Mutating a minibinder against thioredoxin-dependent peroxiredoxin

Target, thioredoxin-dependent peroxiredoxin: MANPVELVVGENAPDFEATVTDGNTIGLSEMLSSGDGVILYFYPRDNTSGCTVQACDFRDSFGRFNQSGWKVIGVSTDSAESHQKFTDKNDLPFELIVDEDASLHEAYGTWREKSMYGKTYMGTLRSTFVISPDGTLRWVRYKVSPKGHVEQLMSDLNVV

Starting minibinder: DEDEEEIIRMLAELTDPAMDFIHEIVEEYRNDLAGLRIAAKNQPDPRFRQVLELILRVRMRRQQ

Predicted starting complex, target first:
Amino acid sequence: MANPVELVVGENAPDFEATVTDGNTIGLSEMLSSGDGVILYFYPRDNTSGCTVQACDFRDSFGRFNQSGWKVIGVSTDSAESHQKFTDKNDLPFELIVDEDASLHEAYGTWREKSMYGKTYMGTLRSTFVISPDGTLRWVRYKVSPKGHVEQLMSDLNVV
Amino acid sequence: DEDEEEIIRMLAELTDPAMDFIHEIVEEYRNDLAGLRIAAKNQPDPRFRQVLELILRVRMRRQQ
């Protein structure tokens, strides 16, 4: 039985190319080539209250993140159709990655066994990664609570 | 517990994404029965409403 991947600050972030809501492909190396860093956050499910709180908090601070040199990208295993509805309902200004096969989750160690009423299943461990423009991880947090997360992240990154 | 057995049977019919959806709601309201009742009522999918109502009923009995 293998232990899950657990990334640490200072290591290279796993590279990727991934499909976003509109069917286009984005790549981590491509996003970093602009000189901006990337905040990559994993959330369990579109349209739940916790995931909505988190997404809306990122939305409300999106301009401040961008002015400080940080792109924001969300990731879940929901379909493109689900992401489109979630984006439209909440006016999300950032891209959402469609990771239906959970391959990006697995690369970042966020695809974890969960249990409810004795039934086990695989799901998303809410996590956030801050990737510097040079491709190294500057900030890593597994098992994030939605409330207060964006505020804490902004403080830790000195985003004003 | 017959309600718990029905919950298990209903959860067995859900895909992993649907399971994660239910689990997120249950965790969000783990200390808020009134909130769980409202969240259950607001689900458009009747399967999700039914399983959340059963979970609510089990939790109400355990809290007295």

All structures and binding effects described here are computed predictions, not measurements.

1. With the starting design as the baseline, E28I leaves predicted affinity about where it was. Glu28, on the binder's second helix, hydrogen-bonds to target Ser49, whereas isoleucine rests against target Gly50. Trading a polar contact for a small nonpolar one seems to be an even exchange, and the starting design remains the incumbent.

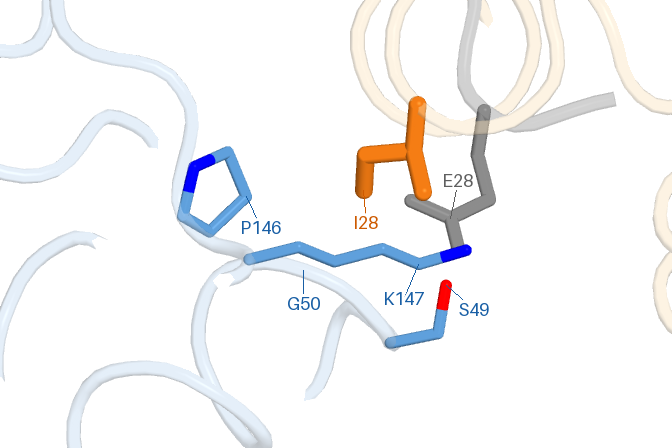
E28I beside target Ser49, Gly50, Pro146 and Lys147, with the old side chain in gray, the new one in orange and target residues in blue. These views use one predicted model apiece and draw its polar contacts as dashes; the text counts only contacts that most of the models share.

2. Under L11G+M19N, the interface is predicted to become far weaker. In the incumbent, Leu11 on the first helix lies against target Met116 and Tyr117, and Met19 on the second meets target Met116, Lys119 and Tyr121. The variant cannot be placed reliably on the target. Loss of nonpolar surface over this patch is a likely cause, though the two mutations cannot be judged separately. Neither is kept.

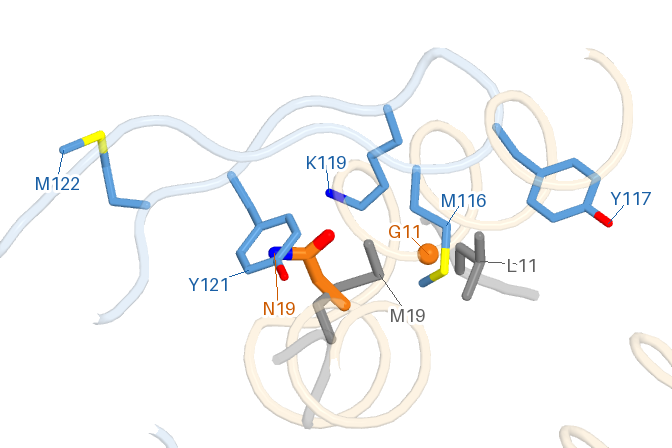
L11G+M19N laid onto the earlier design's pose, near target Met116, Tyr117, Lys119 and Tyr121.

3. Computed affinity following L11I+P17A turns out higher. Binder residue 11 shifts its contact from target Met116 and Tyr117 to Lys119. Early in the binder's second helix, Ala17 only grazes target Arg45, against which the proline rested, and binder Val26 loses touch with target Met116. These contacts do not explain the gain, which could come from either mutation or both. The variant becomes the incumbent.

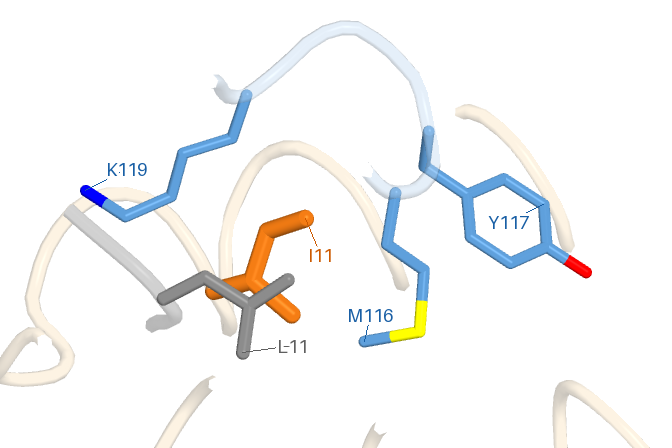
L11I beside target Met116, Tyr117 and Lys119.

4. After I7F+H23L, the binder is expected to hold the target far more loosely than the incumbent does. Phe7 on the binder's first helix touches target Tyr117, as isoleucine did. Leu23 on its second helix still meets target Met116 and Tyr121 but cannot make the histidine's hydrogen bond to Tyr121. Binder Ala17 settles against target Arg45, while binder Asp20 loses its bond to the backbone of target Thr124 and binder Glu24 leaves target Pro44. The lost hydrogen bonds may matter, but so may the added bulk at position 7. The incumbent stands.

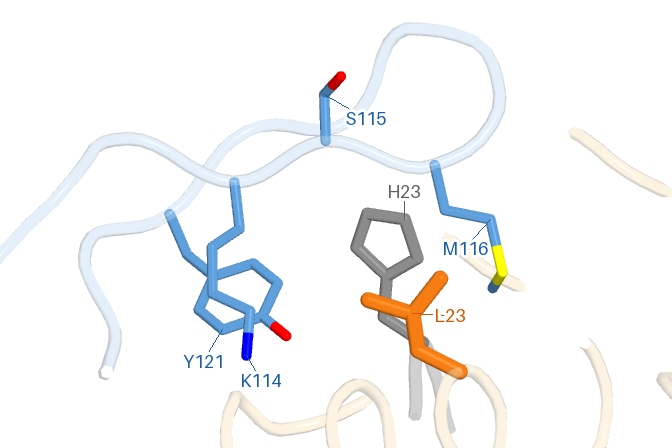
H23L beside target Lys114, Ser115, Met116 and Tyr121.

5. A39W appears detrimental to predicted binding. Ala39, on the binder's third helix, has no lasting contact with the target, and tryptophan only brushes target Asn47. Binder Ile25 gains contact with target Thr48, but binder Asp20 loses its hydrogen bond to target Tyr121. The large ring may disturb the fit while offering little in return, and it is not retained.

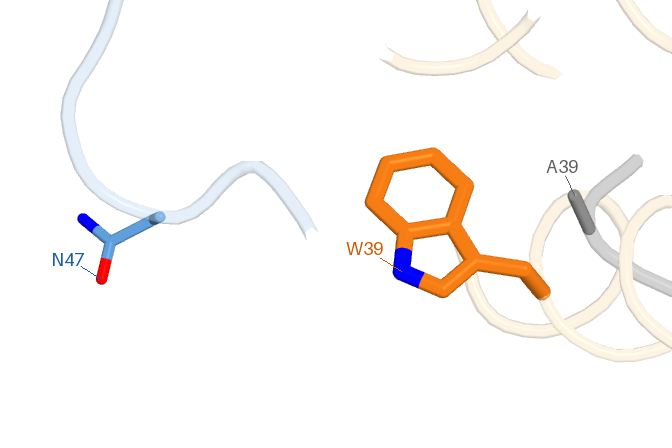
A39W beside target Asn47.

6. Owing to E28F, the modelled complex strengthens. In place of the glutamate's hydrogen bond to target Ser49, the ring lies against target Ser49, Gly50, Val53, Pro146 and Lys147. Binder Ile11, Ala12 and Leu14 also gain backbone hydrogen bonds to target Lys119, although binder His23 no longer packs against target Tyr121. Since isoleucine at position 28 makes no difference, the benefit probably reflects the reach and breadth of the ring more than hydrophobicity alone. E28F joins L11I+P17A in the incumbent.

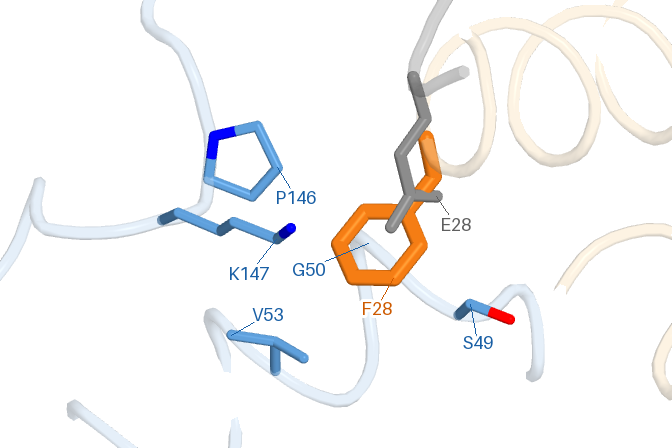
E28F among target Ser49, Gly50, Val53, Pro146 and Lys147.

7. Relative to the incumbent, D16G sharply lowers predicted affinity. Asp16, near the start of the binder's second helix, leans on target Tyr121 and hydrogen-bonds to the backbone of target Met122. With glycine, no dependable binding arrangement emerges. Glycine has no side chain for such contacts and tends to loosen helices, and either effect could contribute. Asp16 stays.

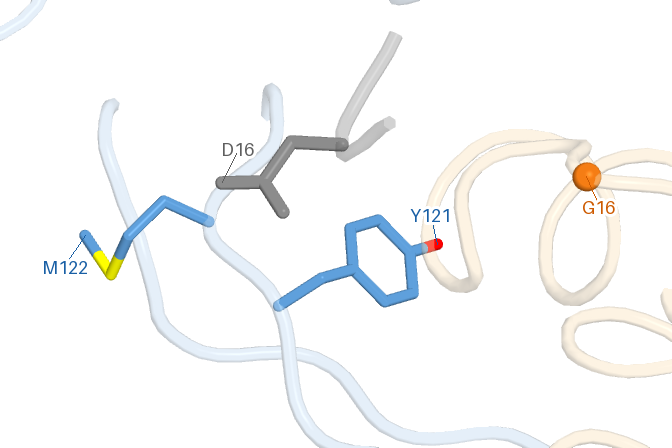
D16G laid onto the earlier design's pose, near target Tyr121 and Met122.

8. Under I25A, the interface is expected to become much weaker. Ile25 on the binder's second helix covers target Thr48, whereas alanine makes no persistent contact. Binder Asp16 and Asp20 lose their hydrogen bonds to the target backbone, and new contacts, including a salt bridge from Asp20 to target Arg45, do not compensate. The isoleucine's bulk plausibly helps seat the whole helix, and it is retained.

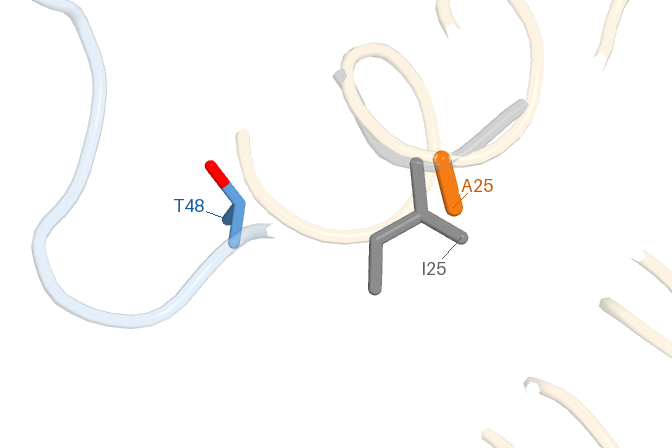
I25A beside target Thr48.

9. Predicted affinity following E24D comes out higher. On the binder's second helix, Glu24 touches target Pro44 and Thr48 and forms salt bridges with target Lys114 and Arg126. Aspartate gives up the Lys114 bridge, keeps the rest and adds a hydrogen bond to Thr48, while binder Phe21 gains contact with target Asn47. The shorter side chain seems to place its carboxylate better against this target loop. The incumbent now carries L11I+P17A+E24D+E28F.

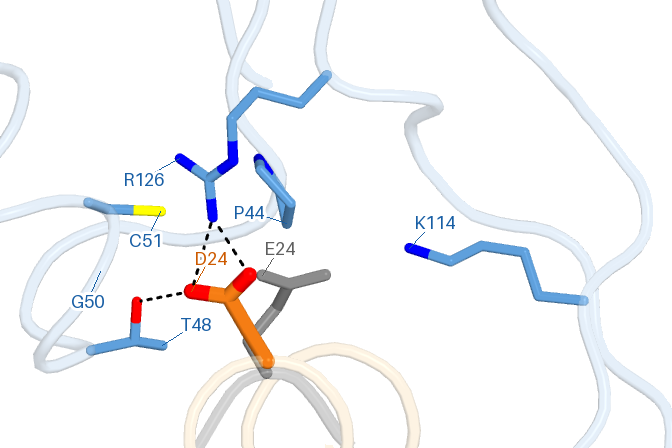
E24D among target Pro44, Thr48, Lys114 and Arg126.

10. After D20L, the modelled binder grips the target far more loosely than the incumbent does. Asp20, on the binder's second helix, forms a salt bridge with target Lys114 and hydrogen bonds with target Tyr121 and the Thr124 backbone. Leucine still touches target Arg45, Lys114 and Tyr121, and adds Gly123, but makes none of those polar links. Hydrogen bonds from binder Ala12 and Asp16 also disappear. Packing apparently cannot replace a carboxylate at this site, and the mutation is dropped.

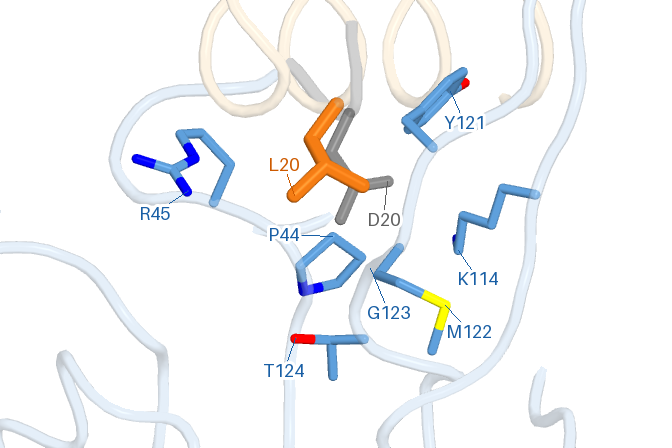
D20L among target Arg45, Lys114, Tyr121, Gly123 and Thr124.

11. M19W appears highly detrimental to computed binding. Tryptophan keeps the methionine's contacts with target Met116, Lys119 and Tyr121 and also reaches Tyr117. Target Lys119, however, loses its hydrogen bonds to the backbone of binder Ile11, Ala12 and Leu14 and pairs with binder Asp16. The bulky ring may displace the lysine, at a cost that the added contacts do not repay. The incumbent keeps Met19.

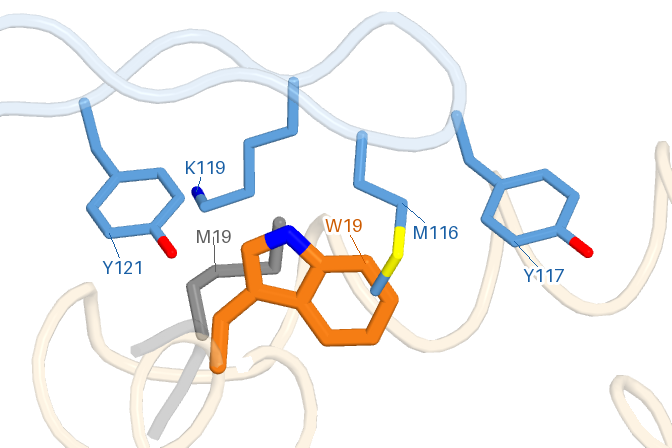
M19W beside target Met116, Tyr117, Lys119 and Tyr121.

12. Owing to M19R+Y29I, the complex is predicted to weaken greatly. The first mutation puts a positive charge where binder Met19 nestles among target Met116, Lys119 and Tyr121. The second removes binder Tyr29, farther along the same helix, which touches and hydrogen-bonds to target Ser49. The variant has no convincing bound structure. Repulsion from the lysine and loss of the tyrosine are both possible causes, and neither mutation is carried forward.

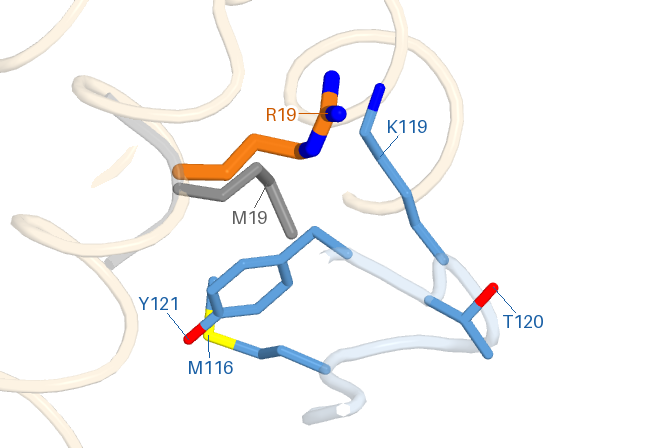
M19R laid onto the earlier design's pose, near target Met116, Lys119, Thr120 and Tyr121.

13. With the incumbent as the baseline, I22V greatly lowers expected affinity. Ile22 on the binder's second helix presses against target Met116, and with valine the binder's placement becomes uncertain. Valine may be too short to fill the space, although this contact alone hardly explains so large an effect from one carbon atom. Ile22 stays.

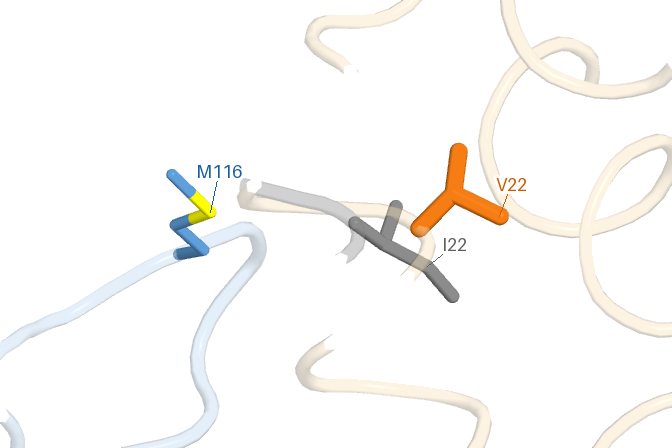
I22V beside target Met116.

14. Under H23N, the modelled interface becomes weaker. Like the histidine, asparagine touches target Met116 and hydrogen-bonds to target Tyr121. Binder Asp24 gains hydrogen bonds to the backbone of target Gly50 and Cys51 but leaves Pro44, and binder Asp20 parts from target Arg45. The contacts give no clear explanation, though they suggest that the imidazole ring offers something beyond its hydrogen bond. The incumbent is unchanged.

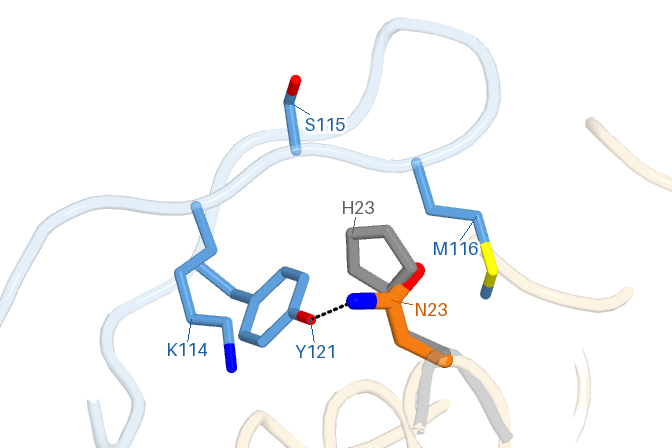
H23N beside target Lys114, Ser115, Met116 and Tyr121.

15. Computed affinity following D24I turns out far lower. Binder Asp24 sits against target Pro44 and Thr48, hydrogen-bonding to the threonine and pairing with target Arg126. Isoleucine can supply neither polar interaction, and the variant finds no well-defined position on the target. Since both glutamate and aspartate are accommodated here, the carboxylate is probably what matters. Asp24 is retained.

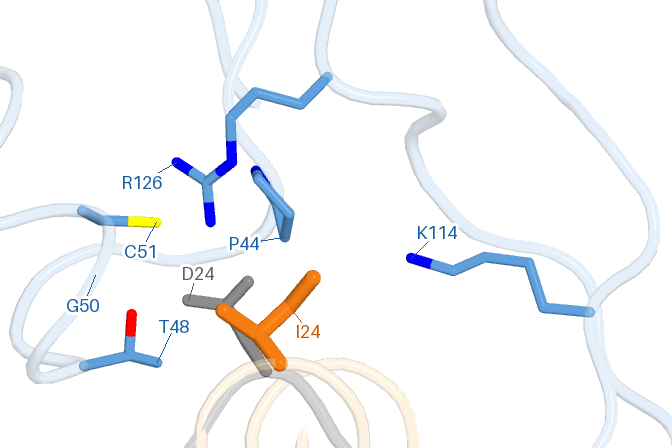
D24I laid onto the earlier design's pose, near target Pro44, Thr48, Lys114 and Arg126.

16. After F21K, the binder is predicted to hold the target more loosely than the incumbent does. Phe21, on the binder's second helix, lies across target Arg45, Asn47 and Thr48. Lysine keeps the Arg45 and Thr48 contacts but misses Asn47, while binder Asp24 and Ile25 lose their packing against target Pro44 and Thr48, respectively. A flexible, positive side chain probably covers this loop less well than a flat ring, especially beside an arginine. The mutation is not kept.

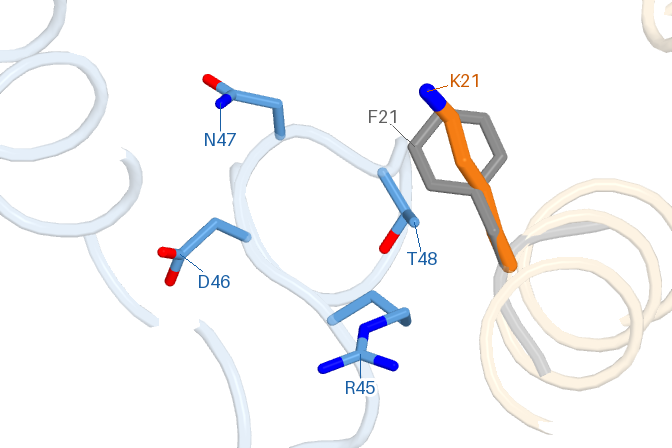
F21K beside target Arg45, Asp46, Asn47 and Thr48.

The best design overall carries L11I+P17A+E24D+E28F. It is predicted to bind far better than the starting design, and its interface is modelled with confidence.

Final sequence: DEDEEEIIRMIAELTDAAMDFIHDIVEFYRNDLAGLRIAAKNQPDPRFRQVLELILRVRMRRQQ

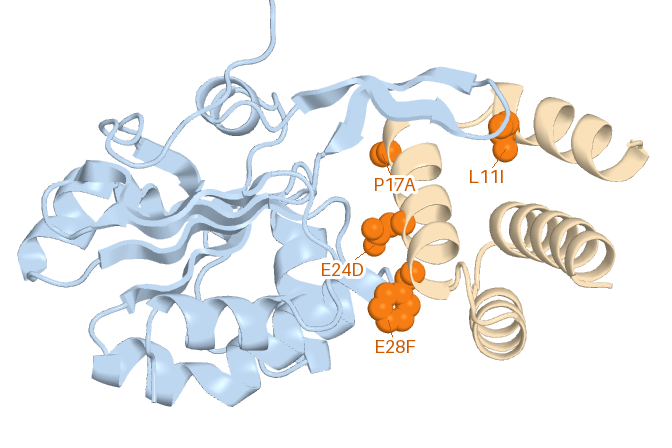
The whole final complex, with the target in pale blue, the binder in pale orange and the side chains that differ from the start as orange spheres.

The predictions favor a binder whose second helix carries most of the interface, with acidic side chains at the polar sites. Binder Asp20 pairs with target Lys114, binder Asp24 pairs with target Arg126 and does better than glutamate, and binder Asp16 bonds to the backbone of target Met122. Aromatic rings are favored at binder position 21, over the target loop from Arg45 to Thr48, and at position 28, where phenylalanine reaches target Val53, Pro146 and Lys147.

Elsewhere the predictions favor a close match in size: binder Met19, Ile22 and His23 around target Met116, and binder Ile25 against target Thr48. Room for target Lys119 to reach the backbone of binder residues 11, 12 and 14 also seems useful. The changes to avoid, by these predictions, are nonpolar replacements for the acids at binder positions 20 and 24, smaller side chains at 16, 22, 23 and 25, lysine at 21, and tryptophan at 19 or 39.